# Fitting a nanobody to the mixed surface of an IF3 C-terminal domain

A site that mixes greasy and charged side chains poses a double problem: a binder has to cover the hydrophobic groups without stranding nearby charges away from water. The target here was such a surface, on a translation initiation factor 3 C-terminal domain-containing protein from a marine metagenome, and the binder was a 126-residue nanobody. All structures and binding outcomes were computed, not measured.

Target: MEVGPGMKPPVCKIVDYGKLKYEEKKKQQQSKKKQHVVKLKEIRLRPRIDEHDLMTKLNRGRKFLEDGAKLKITLMFRGRELSRIDLGKLVMDRVLEELADVAEVEKDIPLEGRRMSIILNAK

Starting nanobody: QVQLVESGGGLVQAGGSLRLSCAASGNIYSIWFMGWYRQTPGSQRELVATIAGIDPDYAGNTNYVDSVKGRFTISGDNAKNTVYLQMSSLKPEDTAVYYCNLYGRTIISSRLEDYWGQGTQVTVSS

This is the structural model for those sequences.
Amino acid sequence: MEVGPGMKPPVCKIVDYGKLKYEEKKKQQQSKKKQHVVKLKEIRLRPRIDEHDLMTKLNRGRKFLEDGAKLKITLMFRGRELSRIDLGKLVMDRVLEELADVAEVEKDIPLEGRRMSIILNAK
Amino acid sequence: QVQLVESGGGLVQAGGSLRLSCAASGNIYSIWFMGWYRQTPGSQRELVATIAGIDPDYAGNTNYVDSVKGRFTISGDNAKNTVYLQMSSLKPEDTAVYYCNLYGRTIISSRLEDYWGQGTQVTVSS
Repeated sequence: MEVGPGMKPPVCKIVDYGKLKYEEKKKQQQSKKKQHVVKLKEIRLRPRIDEHDLMTKLNRGRKFLEDGAKLKITLMFRGRELSRIDLGKLVMDRVLEELADVAEVEKDIPLEGRRMSIILNAK
Repeated sequence: QVQLVESGGGLVQAGGSLRLSCAASGNIYSIWFMGWYRQTPGSQRELVATIAGIDPDYAGNTNYVDSVKGRFTISGDNAKNTVYLQMSSLKPEDTAVYYCNLYGRTIISSRLEDYWGQGTQVTVSS
């Protein structure tokens, strides 16, 4: 509940990074048991993706979610694109806005190397 | 709710230094970015510096606008949930309102969002 005094970005849930990590491991173990029936689909995006390509991919992502799959959205940065991380925010905001009616964020993975990701569940 | 509280602004002579602080609080689930933006009247808010999360193990996780490279340093303090902007060799053109930004998700939100502080004035006299 309370904000922990050594708040790290991952523990900005603030209460307990160890608890959060444990819950992730438990969820992963359950997902492995169900992998034979639950599909995970991935859509990869670039920070400078144009509107038409973005909507084409999001419409495909919407169909994946409507079919019961989980959807991973991965934003990939190359070279100089890291100087424009703000564009990545804009793309991710648009993804979440366009899929808000059919999806919820299950997990988010802040920037690691040159990638950031979210995993969406169908509502 | 996420609250960002800036401090450390003020009046300083050219060539001087200031250190801005921004303390984040509230029901924060994840932080993707924290950073500093600045704005002068009649202009759009300009990115100054960002840090991806506040994880010190990511060597390439900070970015700066060219005009402040070598003079400003962004850093984080996980123990205090705080990000800092150390500003050195200040110039009159650095005069602006500086805003803290956090991009992330709250415990109850299904979205990544921007959160903003109220701003702190930095004035550099010649």

Numbering runs sequentially along each chain, not by an antibody scheme. In the starting model, the binder's W32 lay across target M92, M116 and I118, its R105 paired with target D108, and its Y103 and D114 met target D93 and K89. Each step was made on the current lead and compared with it.

## 1. I107->T

The I107->T variant's engagement with the target likely remained steady. Neither side chain at this CDR3 position made lasting contact. The pose shifted, bringing binder I108 onto target V105 while binder L112 left target L96, among other losses. The starting design remained the current lead.

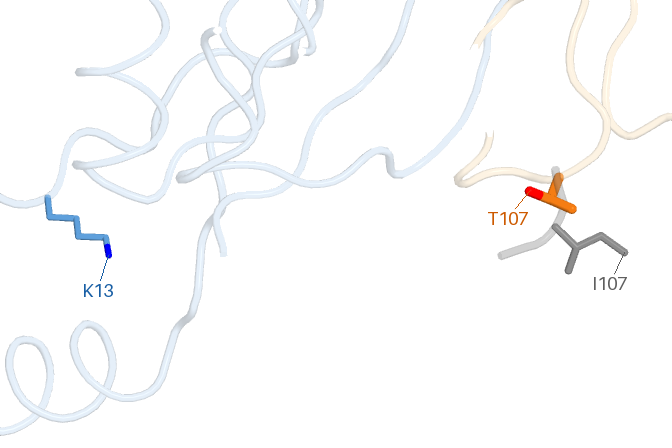
I107->T near target K13, with the old side chain gray, the new one orange and target residues blue. Only one of the repeated predictions is pictured each time, with dashes for its possible hydrogen bonds; the text follows the consensus of the predictions, so the two can differ.

## 2. S30->Y

With S30->Y, the complex was predicted to form far less readily. In CDR1, serine had hydrogen-bonded to target D108, whereas the tyrosine variant could not be placed reliably. The ring was probably too large to offer its hydroxyl from the same spot. Serine stayed.

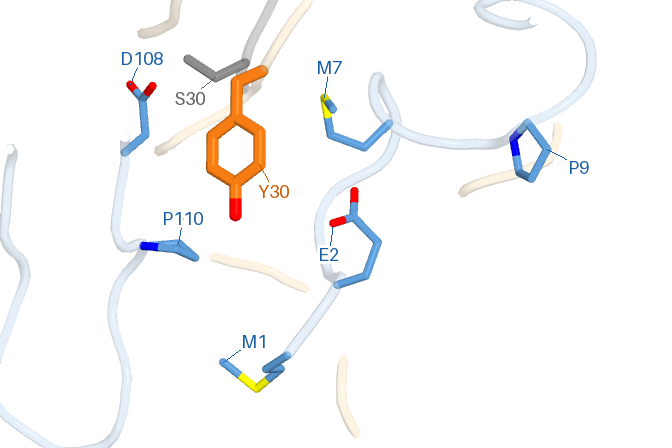
S30->Y among target M7, P9, D108 and P110.

## 3. I31->Y

Evaluated I31->Y, which was expected to bind much more weakly than the current lead. This CDR1 isoleucine had rested against target C12. Tyrosine left the binding mode uncertain, perhaps because a long, polar-tipped ring suited that small hydrophobic contact poorly. The swap was dropped.

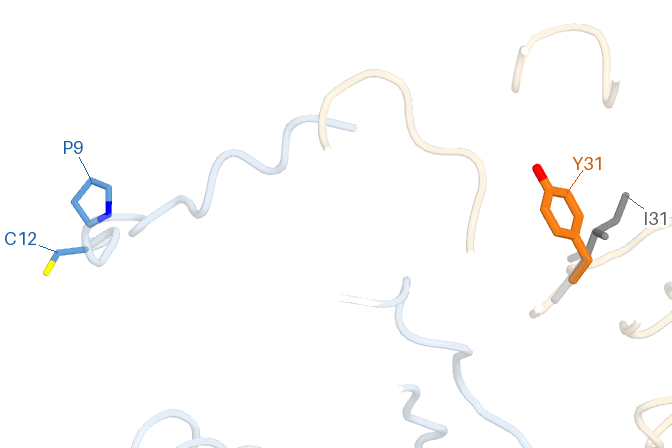
I31->Y beside target P9 and C12.

## 4. R105->Q

The binder with R105->Q was a far weaker predicted hit. The CDR3 arginine had leaned on target V105 and formed a salt bridge with target D108. Glutamine, shorter and neutral, could not supply that ion pair, and no dependable complex emerged. Arginine stayed.

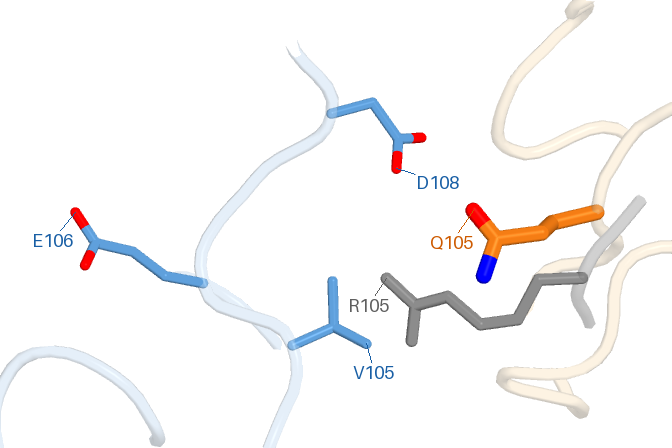
R105->Q near target V105, E106 and D108.

## 5. R105->W

The R105->W variant's engagement likely faded sharply. Tryptophan offered ample hydrophobic surface for target V105 but no charge for target D108, and the model again failed to settle. Bulk apparently did not replace what arginine provided, and the swap was rejected.

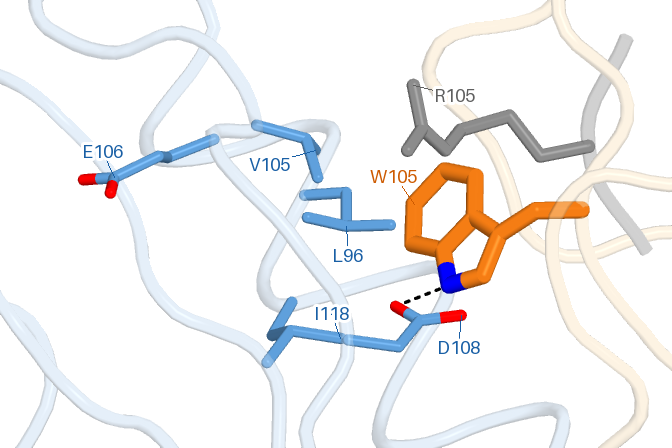
R105->W with target L96, V105, D108 and I118.

## 6. I28->Y

After I28->Y, the complex was expected to form less readily. The CDR1 isoleucine had only grazed target I14, and tyrosine found no lasting partner. The pose moved and binder W32 lost target I109, so the cost may have been indirect. Isoleucine stayed.

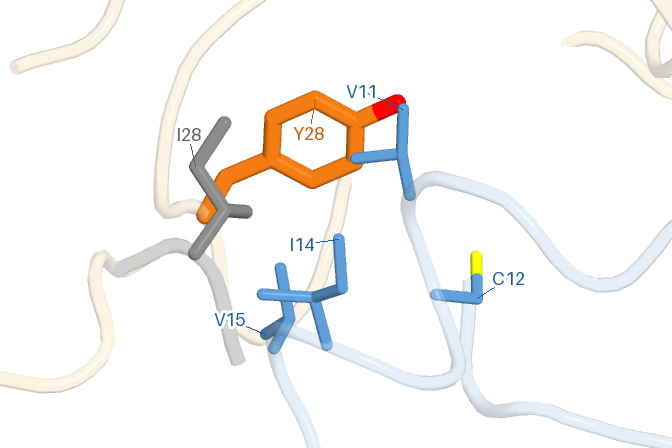
I28->Y near target V11, C12, I14 and V15.

## 7. A52->D + R105->N

Evaluated A52->D + R105->N, a pair predicted to bind far more weakly. It put a charge in CDR2 where alanine had touched hydrophobic target L111, and removed the CDR3 salt bridge to target D108. No trustworthy pose resulted. Either swap could have been responsible, and neither was kept.

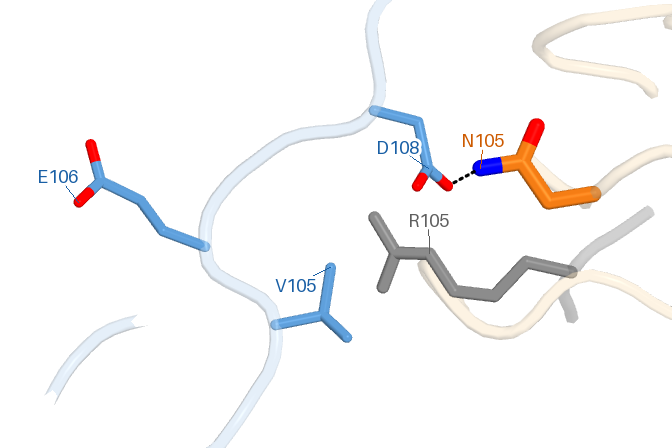
R105->N near target V105, E106 and D108.

## 8. Y58->M

The binder with Y58->M was a comparable hit in the prediction. The CDR2 tyrosine had lain against target E112 and hydrogen-bonded to it. In a shifted pose, methionine met target L111 instead, and binder A52 reached target I85. Hydrophobic contact seemed to offset the lost polar one, and the current lead stood.

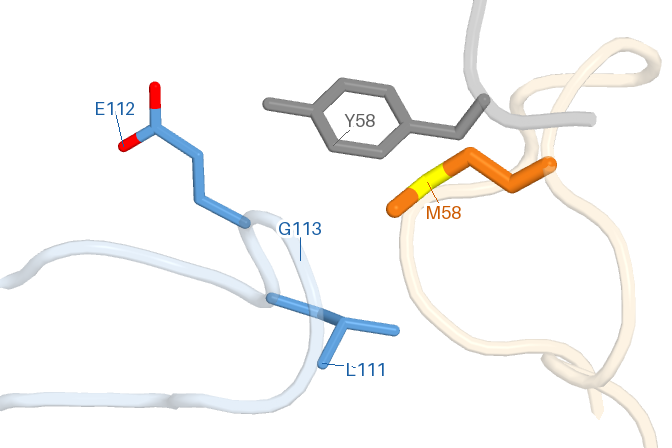
Y58->M beside target L111, E112 and G113.

## 9. Y29->R

The Y29->R variant's engagement likely intensified, and it became the current lead. The CDR1 tyrosine had brushed target P9 and D108, while arginine, in a shifted pose, brushed only D108. Positive charge near that aspartate may have helped, but no salt bridge appeared and the contacts alone did not explain the gain.

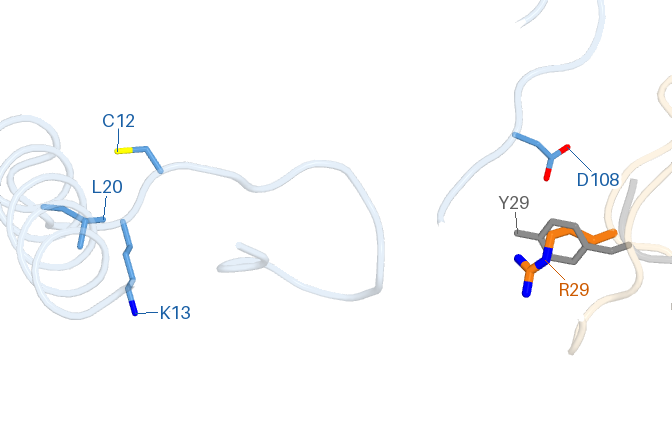
Y29->R with target C12, K13, L20 and D108.

## 10. L112->F

With L112->F, the complex was predicted to form less readily. The CDR3 leucine had sat against target L96, but phenylalanine reached target D108 and I118. Despite new contacts elsewhere, binder W32 lost its hydrogen bond and packing with D108, suggesting that the two rings competed for space. Leucine stayed.

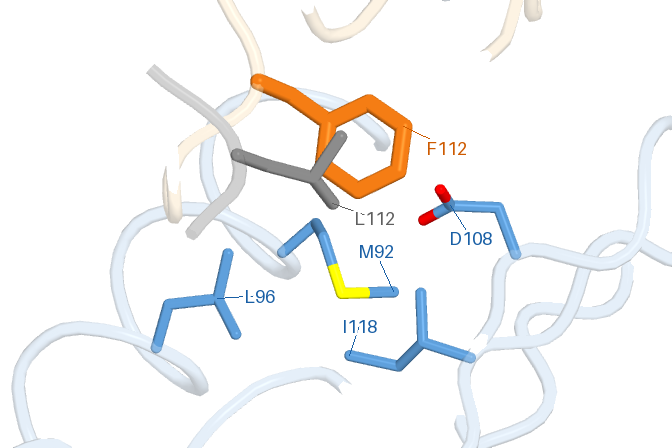
L112->F among target M92, L96, D108 and I118.

## 11. F33->L + Y103->M

Evaluated F33->L + Y103->M, which was expected to bind more weakly. As the pose shifted, leucine in CDR1 kept target I85 and M116 but traded K89 for L111. Methionine in CDR3 touched target I85 and K89 but could not make tyrosine's hydrogen bond to target D93. The effects could not be separated, and both swaps were dropped.

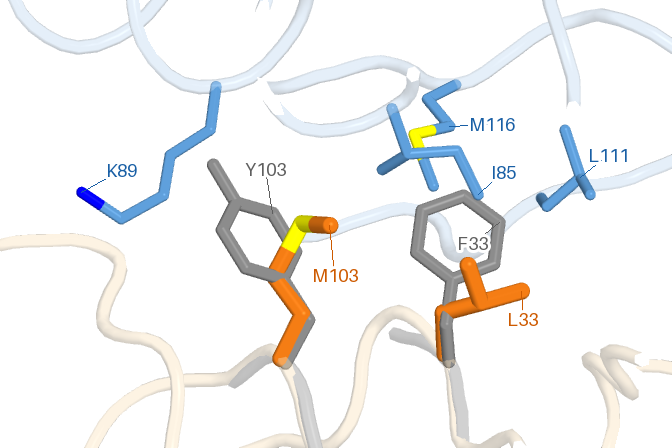
F33->L + Y103->M with target I85, K89, L111 and M116, the old binder overlaid on the new pose.

## 12. R105->K + S110->I

The binder with R105->K + S110->I was a much weaker predicted hit, with no reliable placement. In CDR3, lysine preserved the charge facing target D108 but lacked arginine's broad, forked tip. Branched isoleucine replaced a serine that had touched target E104 and made a backbone hydrogen bond with target V105. Either could have upset the loop, and neither was retained.

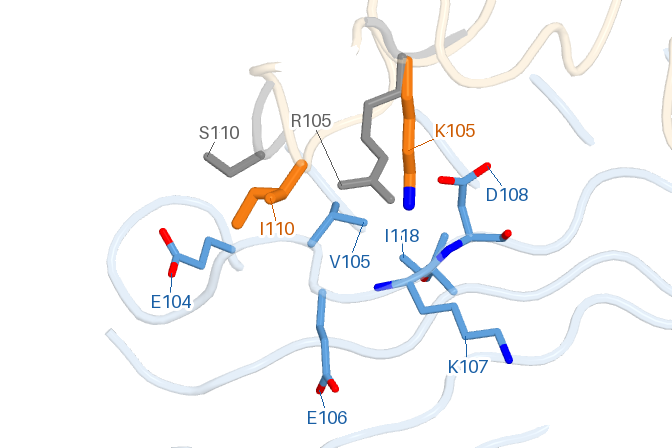
R105->K + S110->I near target E104, V105 and D108, the variant overlaid on the earlier design's pose.

## 13. I54->L + S110->H

The I54->L + S110->H variant's engagement likely strengthened, making it the current lead. Position 54 in CDR2 had no lasting contact before or after. Histidine in CDR3 preserved serine's contact with target E104 and the backbone hydrogen bond to target V105, while binder T50 lost target I85. Nothing in these contacts explained the gain or singled out either swap.

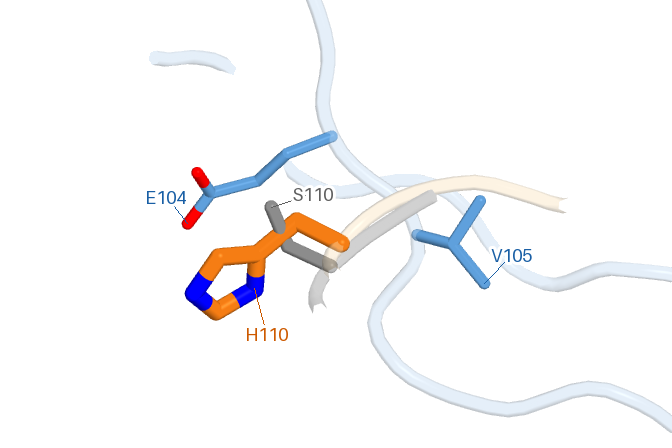
S110->H beside target E104 and V105.

## 14. I31->L + Y103->F

After I31->L + Y103->F, the complex was expected to form far less readily. Position 31 gave up a glancing contact with target P110. Phenylalanine still met target K89 but lacked the hydroxyl that had bonded to target D93. In the shifted pose, binder R111 paired with D93, while binder W32 lost target D108 and I109. The pair was rejected, with each swap's share unknown.

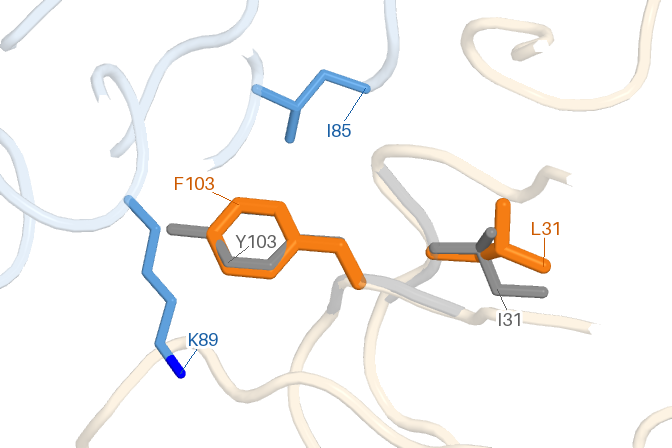
I31->L + Y103->F with target I85 and K89, the old binder overlaid on the new pose.

## 15. Y103->W

Evaluated Y103->W, predicted to bind more weakly than the current lead. Tryptophan touched target K89 and M92 but made no hydrogen bond to D93, and the altered pose drew binder W32 off target D108, I109 and P110. Methionine and phenylalanine had also lost that bond, and this lone swap strengthened the inference that the hydroxyl mattered. Tyrosine stayed.

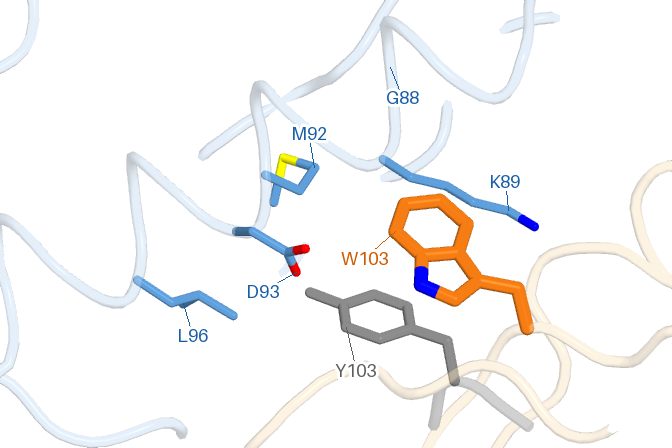
Y103->W among target K89, M92, D93 and L96.

## 16. R105->L

The binder with R105->L was a weaker predicted hit. Leucine lay against target V105 and D108 without the salt bridge, and binder W32 lost target I109. The penalty was milder than with glutamine or tryptophan, although those were tried on an earlier lead. Aliphatic contact perhaps did part of arginine's job, but arginine stayed.

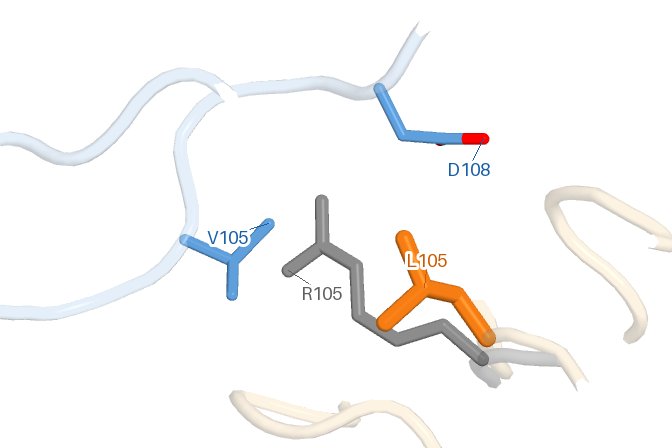
R105->L beside target V105 and D108, the old binder overlaid on the new pose.

## 17. W32->L

The W32->L variant's engagement likely intensified greatly, and it became the current lead. This CDR1 tryptophan had spanned target M92, D108 to P110 and M116 to I118, with a hydrogen bond to D108. Leucine kept only D108 and M116, but gained a backbone-to-backbone hydrogen bond with target L111.

The pose shifted: binder S30 settled against target D108, F33 against target L111 and framework Y37 against target I85, while binder A52 eased off L111 and N63 left target D86. For all its contacts, the large ring may have kept the loop from seating closely.

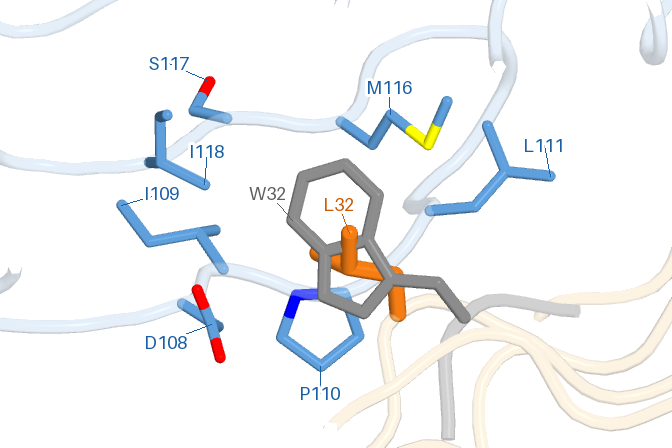
W32->L with target D108, P110, L111, M116 and I118.

## 18. A52->M

With A52->M, the complex was predicted to form much less readily. The CDR2 alanine had skimmed target P110 and L111, whereas methionine extended to target R114, R115 and M116. Binder L32 lost its backbone bond to target L111, F33 lost L111 and Y37 lost target I85. The longer side chain seemed to pry apart the contacts gained with leucine, so alanine stayed.

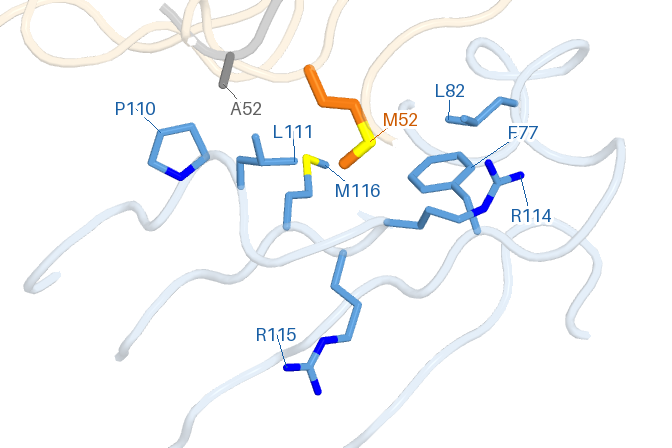
A52->M among target L111, R114, R115 and M116.

## What this target wanted

The best design came from step 17 and carried Y29->R + W32->L + I54->L + S110->H. It was predicted to bind far better than the start, with a confidently modelled interface.

Final nanobody: QVQLVESGGGLVQAGGSLRLSCAASGNIRSILFMGWYRQTPGSQRELVATIAGLDPDYAGNTNYVDSVKGRFTISGDNAKNTVYLQMSSLKPEDTAVYYCNLYGRTIISHRLEDYWGQGTQVTVSS

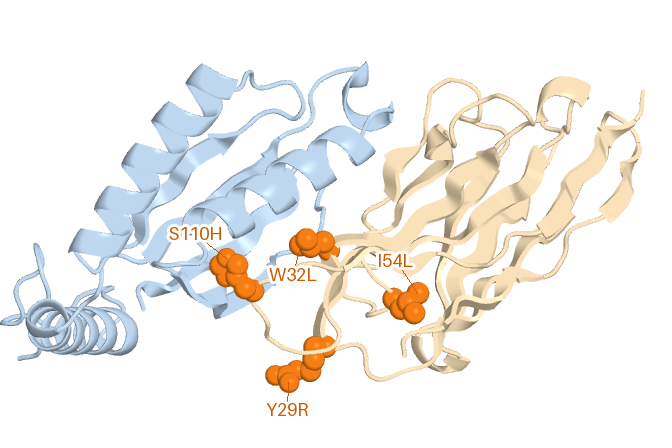
The final complex, with the target pale blue, the binder pale orange and side chains changed from the start as orange spheres.

The predictions favored a snug hydrophobic core. Binder L32 and F33 covered target M116, with the backbone at 32 bonded to target L111 and room left by a small A52. Framework Y37 and L47 met target I85. In CDR3, L112 lay against target M92 and L96, and H110, which arrived together with L54, ended up against target L96, A100 and A103.

Around that core, they favored specific polar partners: serine at 30 and arginine at 105 for target D108, and tyrosine at 103 for target D93. Binder N101 and D114 engaged target K89 but were never varied. Arginine was preferred to tyrosine at 29, while 58 and 107 each tolerated the swap tried.

The predictions argued against added bulk at binder positions 28, 30, 31, 52 and 112, and against giving up the charge at 105 or the hydroxyl at 103. Above all, they favored leucine over tryptophan at 32, where a side chain that touched less of the target apparently let the whole binder fit better.